Biochemist: The target is an IrrE N-terminal-like domain-containing protein, possibly just one domain of it: MKIPNKVKVGAIDYDVEMKPFIEANGSRNYQGACEYTKTEISILEDISEERKQDTFIHELTHAIFYEAGFEDQDEDVINRIGKVLHQVIEDNDFK

The starting binder is a nanobody: QVQLQESGGGLEQPGGSLRLSCATSGVTSTALIMGWYRQAPGKQRELVATFTKSGRADYADFVEGRFTISRDNAKNTVYLQMNGLRPEDTAVYYCHAVFLSDSPHKNDDYWGQGTQVTVSS

Computed backbone of the complex, before any changes:
């Protein structure tokens, strides 16, 4: 799949940006981030396209949960759902 | 096991210079990000400089052009050239390295033990 520059999640448009580093919780060890206040999904630029796609879906899953009203999110749940969601998107055509 | 070892710290006078080095061992891959953080007594650890695998450097505002980060990929080593030292630069300086993990969200990171930089007032 192609990673868009912007994705609509519910009523909110999130910007999708490639960054040289992603800082969260006082550390620059993140591969991706979803910032709800900024409506921004960030993806580390120095990784393969396949890795960027996985990261995009992971962070999109965070945005989906947040916009659906789930403010506390479990990384294990997000990771597990995101992996299946990525497969659903890759293996199916949607109109 | 990945290890980071800092060297080059010490005592210096205001306006002086120091060059910090950080060597990586126990890993064969190149770090995605390497950088320097510092922590003064009673303060939180703060970013000083980072250097990406693709060659981009980023500096904290307080650096004000006085410090330069560089990387020797052949030696898997990162350096911090510190010029125009000030008493407020007194801190323990930590090397930090980030390596790609299998997670789509968070990479593996490692910290050195730290090297003391003291600038006399």

With residues numbered sequentially along each chain, how does it sit?

Structural biologist: The structures and binding effects here are all computed, not measured. The binder's CDR3 runs along target residues Asn29 to Gly32, pairing backbone with backbone, and reaches the helices bearing Arg51, Glu59 and Glu75. Its CDR1 and CDR2 gather around the target's Phe21, with CDR2 also making polar contacts to Arg28, Glu45 and Asp46. This design is our first baseline.

Biochemist: Tell me what D58K does to predicted affinity.

Structural biologist: Lowers it. The binder's Asp58 lies against target Phe21 and forms a salt bridge with Arg28. Lysine would put a positive charge beside that arginine, a likely source of repulsion, though the variant cannot be placed reliably on the target.

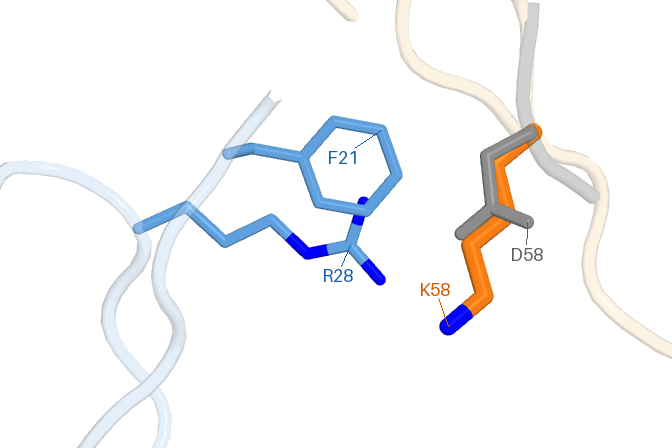
D58K near target Phe21 and Arg28, with the old side chain gray, the new one orange and target residues blue. Dashes in these pictures mark polar contacts in a single prediction; the discussion ignores those that don't recur across predictions.

Biochemist: Is the predicted effect of I33L with D109F positive, negative or null?

Structural biologist: Strongly negative. In the baseline, binder Ile33 rests on target Phe21, and binder Asp109 hydrogen-bonds to target Asn29. Leucine branches differently and phenylalanine cannot make that bond, but with no dependable model of the complex, either could be responsible.

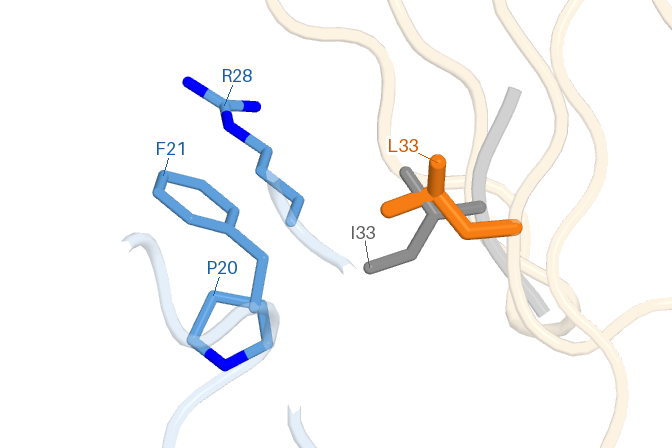
I33L beside target Pro20, Phe21 and Arg28.

Biochemist: In what direction, if any, would N107Y move binding?

Structural biologist: Sharply downward, the prediction says. The binder's Asn107 pairs its backbone with that of target Asn29. Tyrosine could in principle do the same, yet no trustworthy arrangement emerges. Perhaps the ring is too bulky for the loop to lie so close.

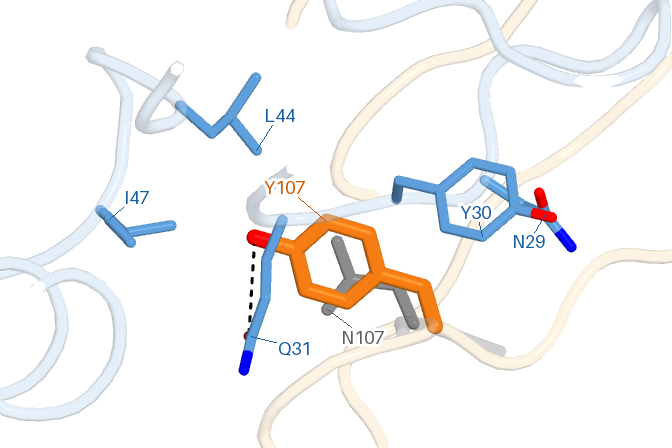
N107Y with target Asn29, Tyr30, Gln31, Leu44 and Ile47.

Biochemist: What do L100V and D102Y together do to affinity?

Structural biologist: They are predicted to lower it greatly. The binder's Leu100 leans on target Arg51, which binder Asp102 only grazes. Shortening one and removing the other's negative charge may loosen the hold on that arginine, but the variant's placement is uncertain.

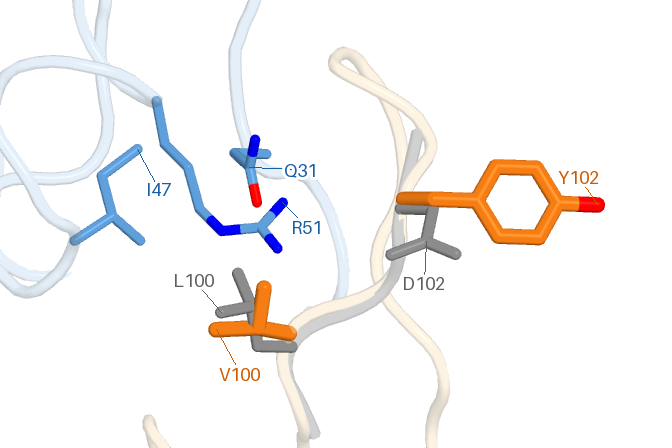
L100V and D102Y near target Gln31, Ile47 and Arg51.

Biochemist: Is T50S positive, negative or null for computed affinity?

Structural biologist: Positive, and it becomes the baseline. The binder's Thr50 hydrogen-bonds to target Arg28, whereas serine sits against target Phe21. Losing a methyl group may let CDR2 settle better around the ring, although that exchange of contacts doesn't fully explain the gain.

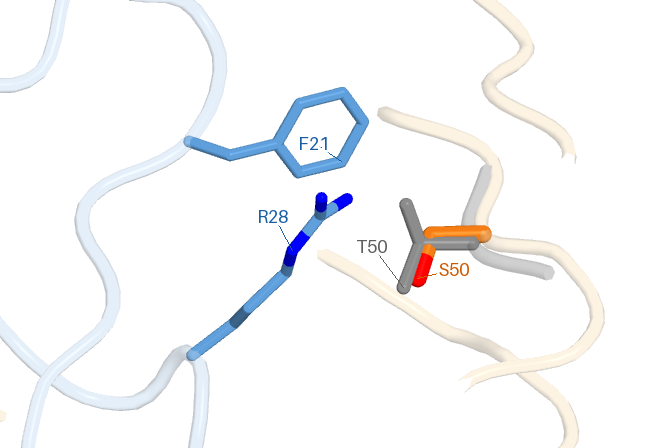
T50S with target Phe21 and Arg28.

Biochemist: Which way, if at all, would P104D move predicted binding?

Structural biologist: Downward. The binder's Pro104 nestles against target Asp54 and His58, with a backbone hydrogen bond to Thr55. Aspartate keeps these and adds a salt bridge to target Lys83, but brings its charge close to the target's Asp54. That repulsion, or the loss of proline's rigidity, may outweigh the bridge.

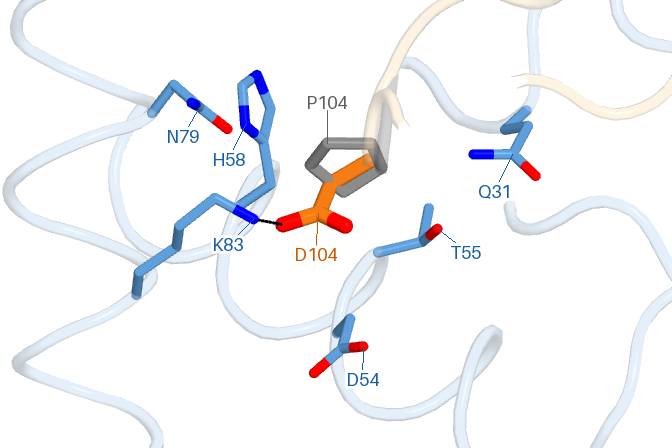
P104D among target Asp54, Thr55, His58 and Lys83.

Biochemist: Tell me what S103N with K106L does to affinity.

Structural biologist: Raises it in the prediction, so both are carried forward. The binder's Ser103 has a backbone hydrogen bond to target Gln31, which asparagine merely brushes. Binder Leu106 contacts target Asn29 and Tyr30, as lysine does. An uncharged, hydrophobic side chain may suit the tyrosine better, though neither mutation is tested alone.

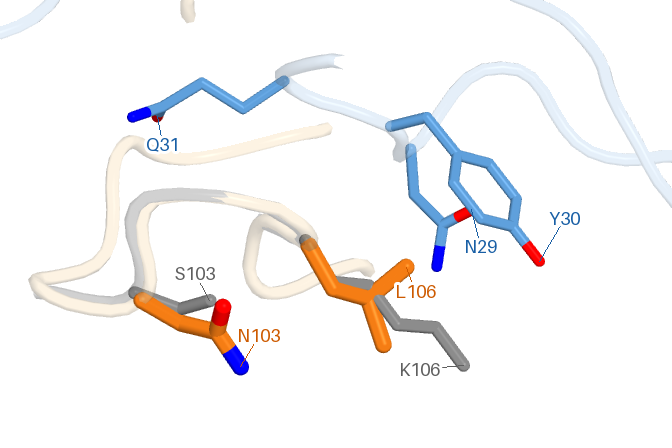
K106L and S103N along target Asn29, Tyr30 and Gln31.

Biochemist: Is the expected effect of S54D with L106S positive, negative or null?

Structural biologist: Heavily negative. The binder's Ser54 hydrogen-bonds to target Asp46 through both side chain and backbone. Aspartate keeps only the backbone bond and sets acid against acid. Meanwhile binder Ser106 hardly reaches the surface that leucine covers. Both changes plausibly hurt, and new hydrogen bonds from CDR3 to target Gln31 don't compensate.

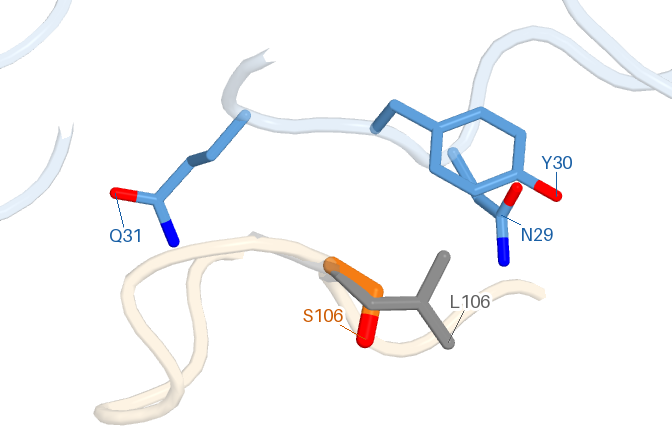
L106S beside target Asn29, Tyr30 and Gln31.

Biochemist: In what direction, if any, would K53I and H105R move binding?

Structural biologist: Upward, as modelled, and both join the baseline. Binder Ile53 rests against target Asp46, which lysine scarcely meets. The binder's His105 hydrogen-bonds to target Glu59, while arginine forms salt bridges with Glu59 and Glu75 and a hydrogen bond to His62, keeping the backbone pairing with Gln31 and Gly32. A long, positive side chain seems well matched to this acidic site. Some contacts elsewhere are lost, and the gain belongs to the pair.

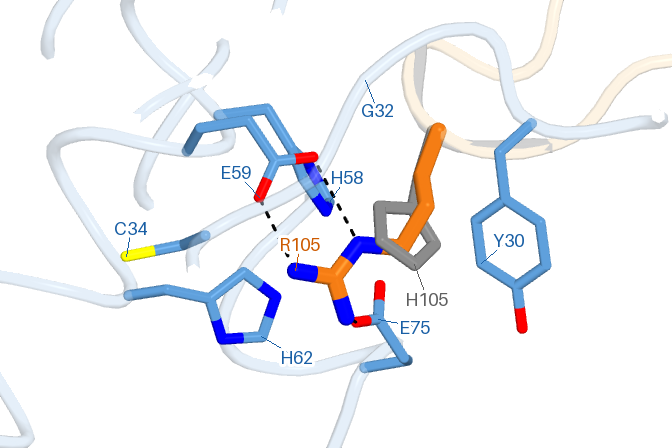
H105R among target Tyr30, His58, Glu59, His62 and Glu75.

Biochemist: What does D58S with L100E do to predicted affinity?

Structural biologist: Lowers it. Binder Glu100 gains a salt bridge to target Arg51, but binder Ser58 offers target Arg28 only a hydrogen bond in place of aspartate's salt bridge. The binder's His96 and Asp109 also lose their hydrogen bonds to target Ser27. The new charge pair apparently fails to cover those losses.

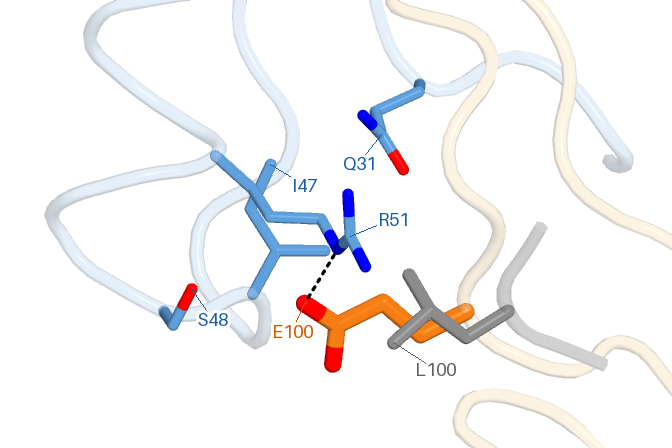
L100E near target Gln31, Ile47, Ser48 and Arg51.

Biochemist: And P104E with L106M: positive, negative or null?

Structural biologist: Negative, by a large predicted margin. Binder Met106 stays on target Tyr30, like leucine. Binder Glu104 reaches target Lys83 for a salt bridge, but leaves Asn79 and lies against the acidic Asp54. The resemblance to P104D suggests that an acid is a poor substitute for this proline, though methionine may contribute.

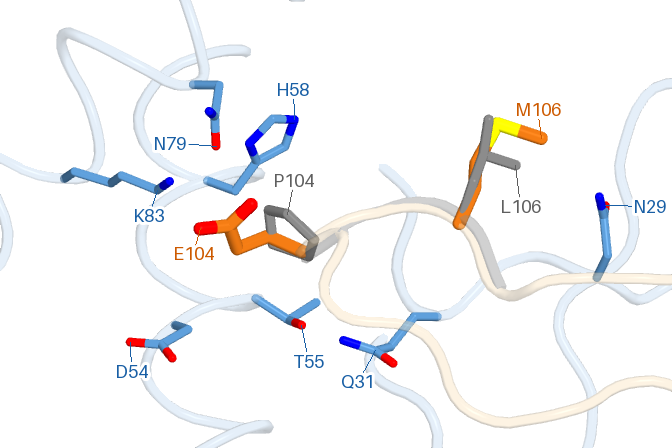
P104E and L106M with target Asn29, Asp54, His58, Asn79 and Lys83.

Biochemist: Where, if anywhere, would I33W take computed binding?

Structural biologist: Far downward. The binder's Ile33 contacts target Phe21, but tryptophan lies against target Arg28 instead. The binder's Ser50, Thr52 and Asp58 all lose touch with that phenylalanine too. The large indole seems to disrupt the whole cluster around the ring.

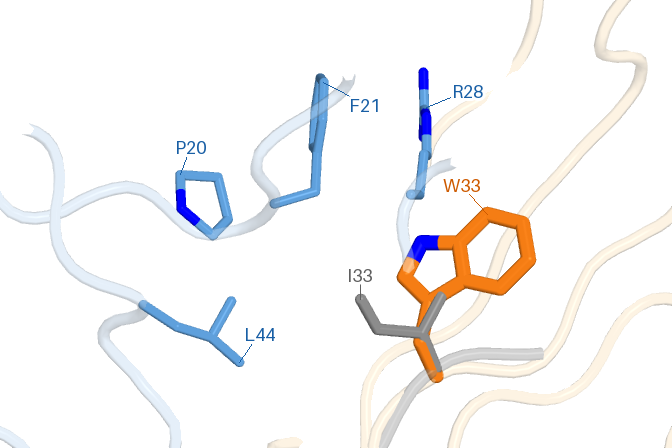
I33W near target Pro20, Phe21, Arg28 and Leu44.

Biochemist: Tell me what I33Y with S50V does to affinity.

Structural biologist: Lowers it steeply, by prediction. Both new side chains still meet target Phe21, and the tyrosine adds a hydrogen bond to the backbone of target Arg28. However, binder His96 and Asp109 let go of target Ser27, and binder Asn107 leaves target Gln31. Extra bulk here may unseat CDR3.

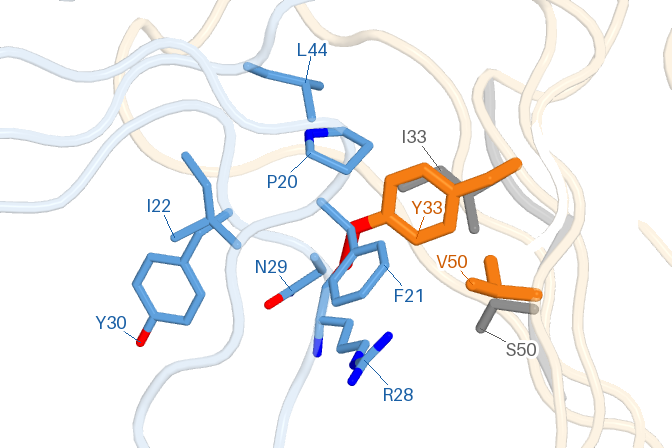
I33Y and S50V with target Phe21, Arg28, Asn29 and their neighbours.

Biochemist: Is the modelled effect of D102E with R105Q positive, negative or null?

Structural biologist: Negative. In this baseline, binder Asp102 forms a salt bridge with target Arg51, which the longer glutamate only skims. Binder Gln105 preserves the backbone pairing but gives up arginine's salt bridges to target Glu59 and Glu75, along with the bond to His62. Each mutation removes a charge interaction, so both may matter.

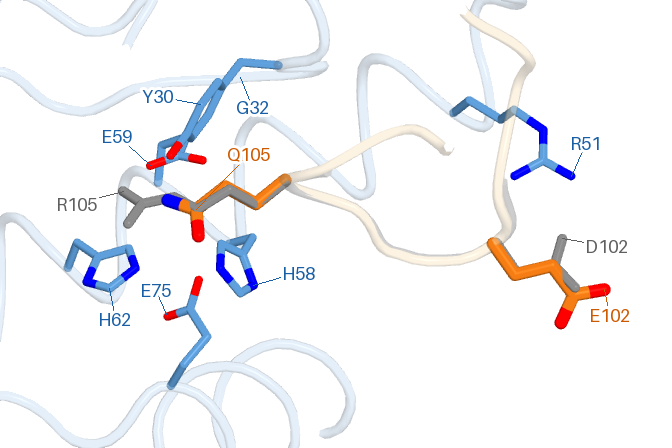
R105Q and D102E with target Arg51, Glu59, His62 and Glu75.

Biochemist: In what direction, if any, would I33Y with R105H move binding?

Structural biologist: Downward, in the prediction. Binder Tyr33 shifts from target Phe21 to Arg28, and binder Ser50 does the same. Restoring the binder's His105 leaves a hydrogen bond to target Glu59 where arginine has salt bridges. Both patches look less well served, but their shares cannot be separated.

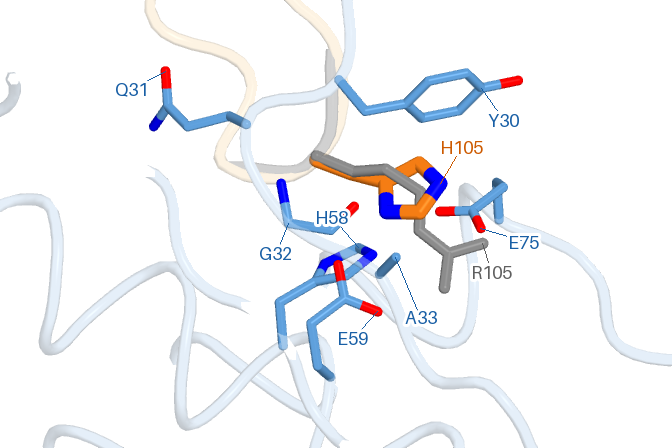
R105H among target Tyr30, Gly32, His58, Glu59 and Glu75.

Biochemist: What do V98H and R105G do to expected affinity?

Structural biologist: Lower it drastically. The binder's Val98 sits against target Asn29, where histidine would be larger and more polar. Glycine removes the whole side chain that reaches target Glu59 and Glu75, and probably loosens the loop. This is inference from the baseline, since the variant yields no convincing bound structure.

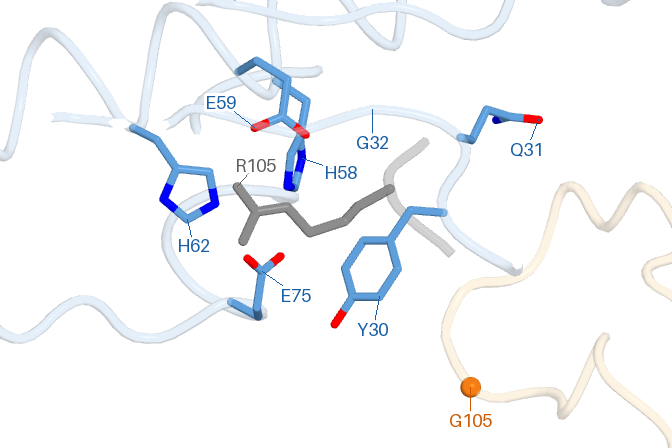
R105G, with the variant laid onto the earlier design's pose, near target Tyr30, Glu59, His62 and Glu75.

Biochemist: Is S101L with D102E positive, negative or null for affinity?

Structural biologist: Negative, as computed. The binder's Ser101 holds target Arg51 through a backbone hydrogen bond, and its Asp102 does so through a salt bridge. Their replacements make only glancing contact. Glutamate keeps the charge, so the geometry of the loop probably matters as well.

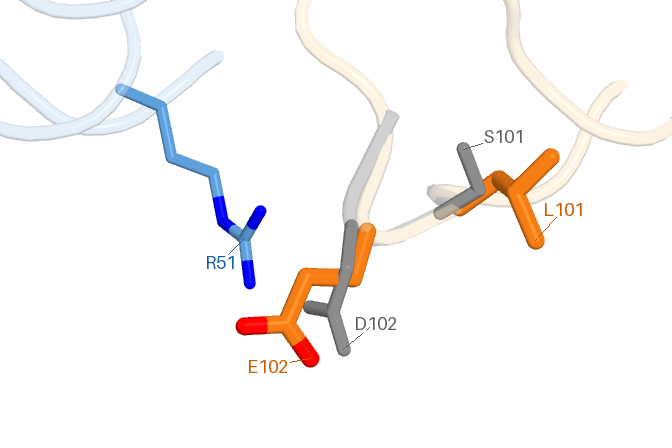
S101L and D102E beside target Arg51.

Biochemist: Which way, if any, would D109E move binding?

Structural biologist: Neither way; predicted binding stays about where it is, and the baseline keeps aspartate. Binder Glu109 retains the hydrogen bond to target Ser27 and still touches Asn29, though it no longer hydrogen-bonds there. That particular bond appears dispensable.

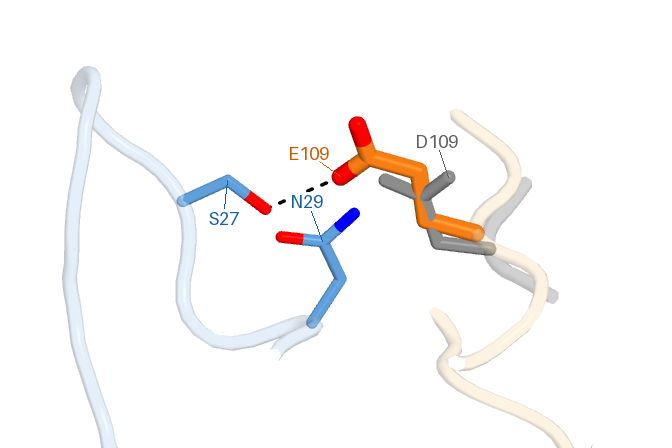
D109E with target Ser27 and Asn29.

Biochemist: Which design comes out best overall?

Structural biologist: The one carrying T50S, K53I, S103N, H105R and K106L. It is predicted to bind far better than the starting design, and its interface is modelled with confidence. Its sequence is: QVQLQESGGGLEQPGGSLRLSCATSGVTSTALIMGWYRQAPGKQRELVASFTISGRADYADFVEGRFTISRDNAKNTVYLQMNGLRPEDTAVYYCHAVFLSDNPRLNDDYWGQGTQVTVSS

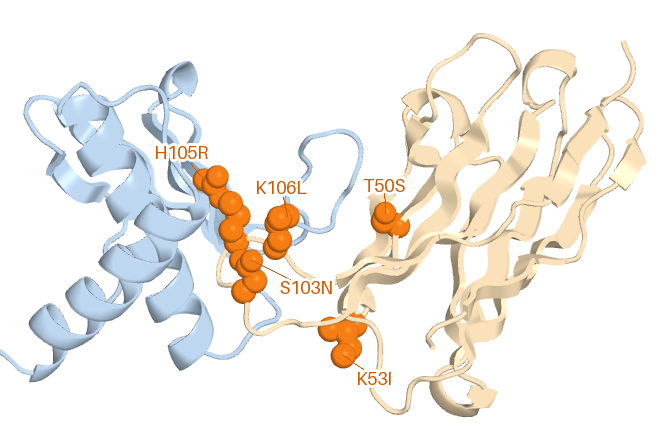
The final complex, with the target pale blue, the binder pale orange and the side chains that differ from the start as orange spheres.

Biochemist: So what does this target want from a binder?

Structural biologist: The predictions favor a CDR3 whose backbone pairs with the target's Asn29 to Gly32 stretch. On that loop they favor Arg105, reaching target Glu59 and Glu75, flanked by a rigid Pro104 and a hydrophobic Leu106 against target Tyr30. The binder's Leu100, Ser101 and Asp102 give target Arg51 a nonpolar surface, a backbone hydrogen bond and a short acid. Binder His96 and Asp109 hydrogen-bond to target Ser27, and glutamate serves about as well at 109.

Around target Phe21, they favor compact side chains, namely the binder's Ile33, Ser50 and Thr52. Nearby, binder Asp58 and Arg56 complement the charges of target Arg28 and Glu45, while the uncharged binder residues Ile53 and Ser54 meet target Asp46.

They disfavor large aromatics at binder positions 33 and 107, lysine at 58, and acids at 104, even when these gain a salt bridge. With less certainty, because the mutations come in pairs, they also disfavor an acid at binder position 54, a very small side chain at 106, changes to 100 through 102, and loss of the positive charge at 105.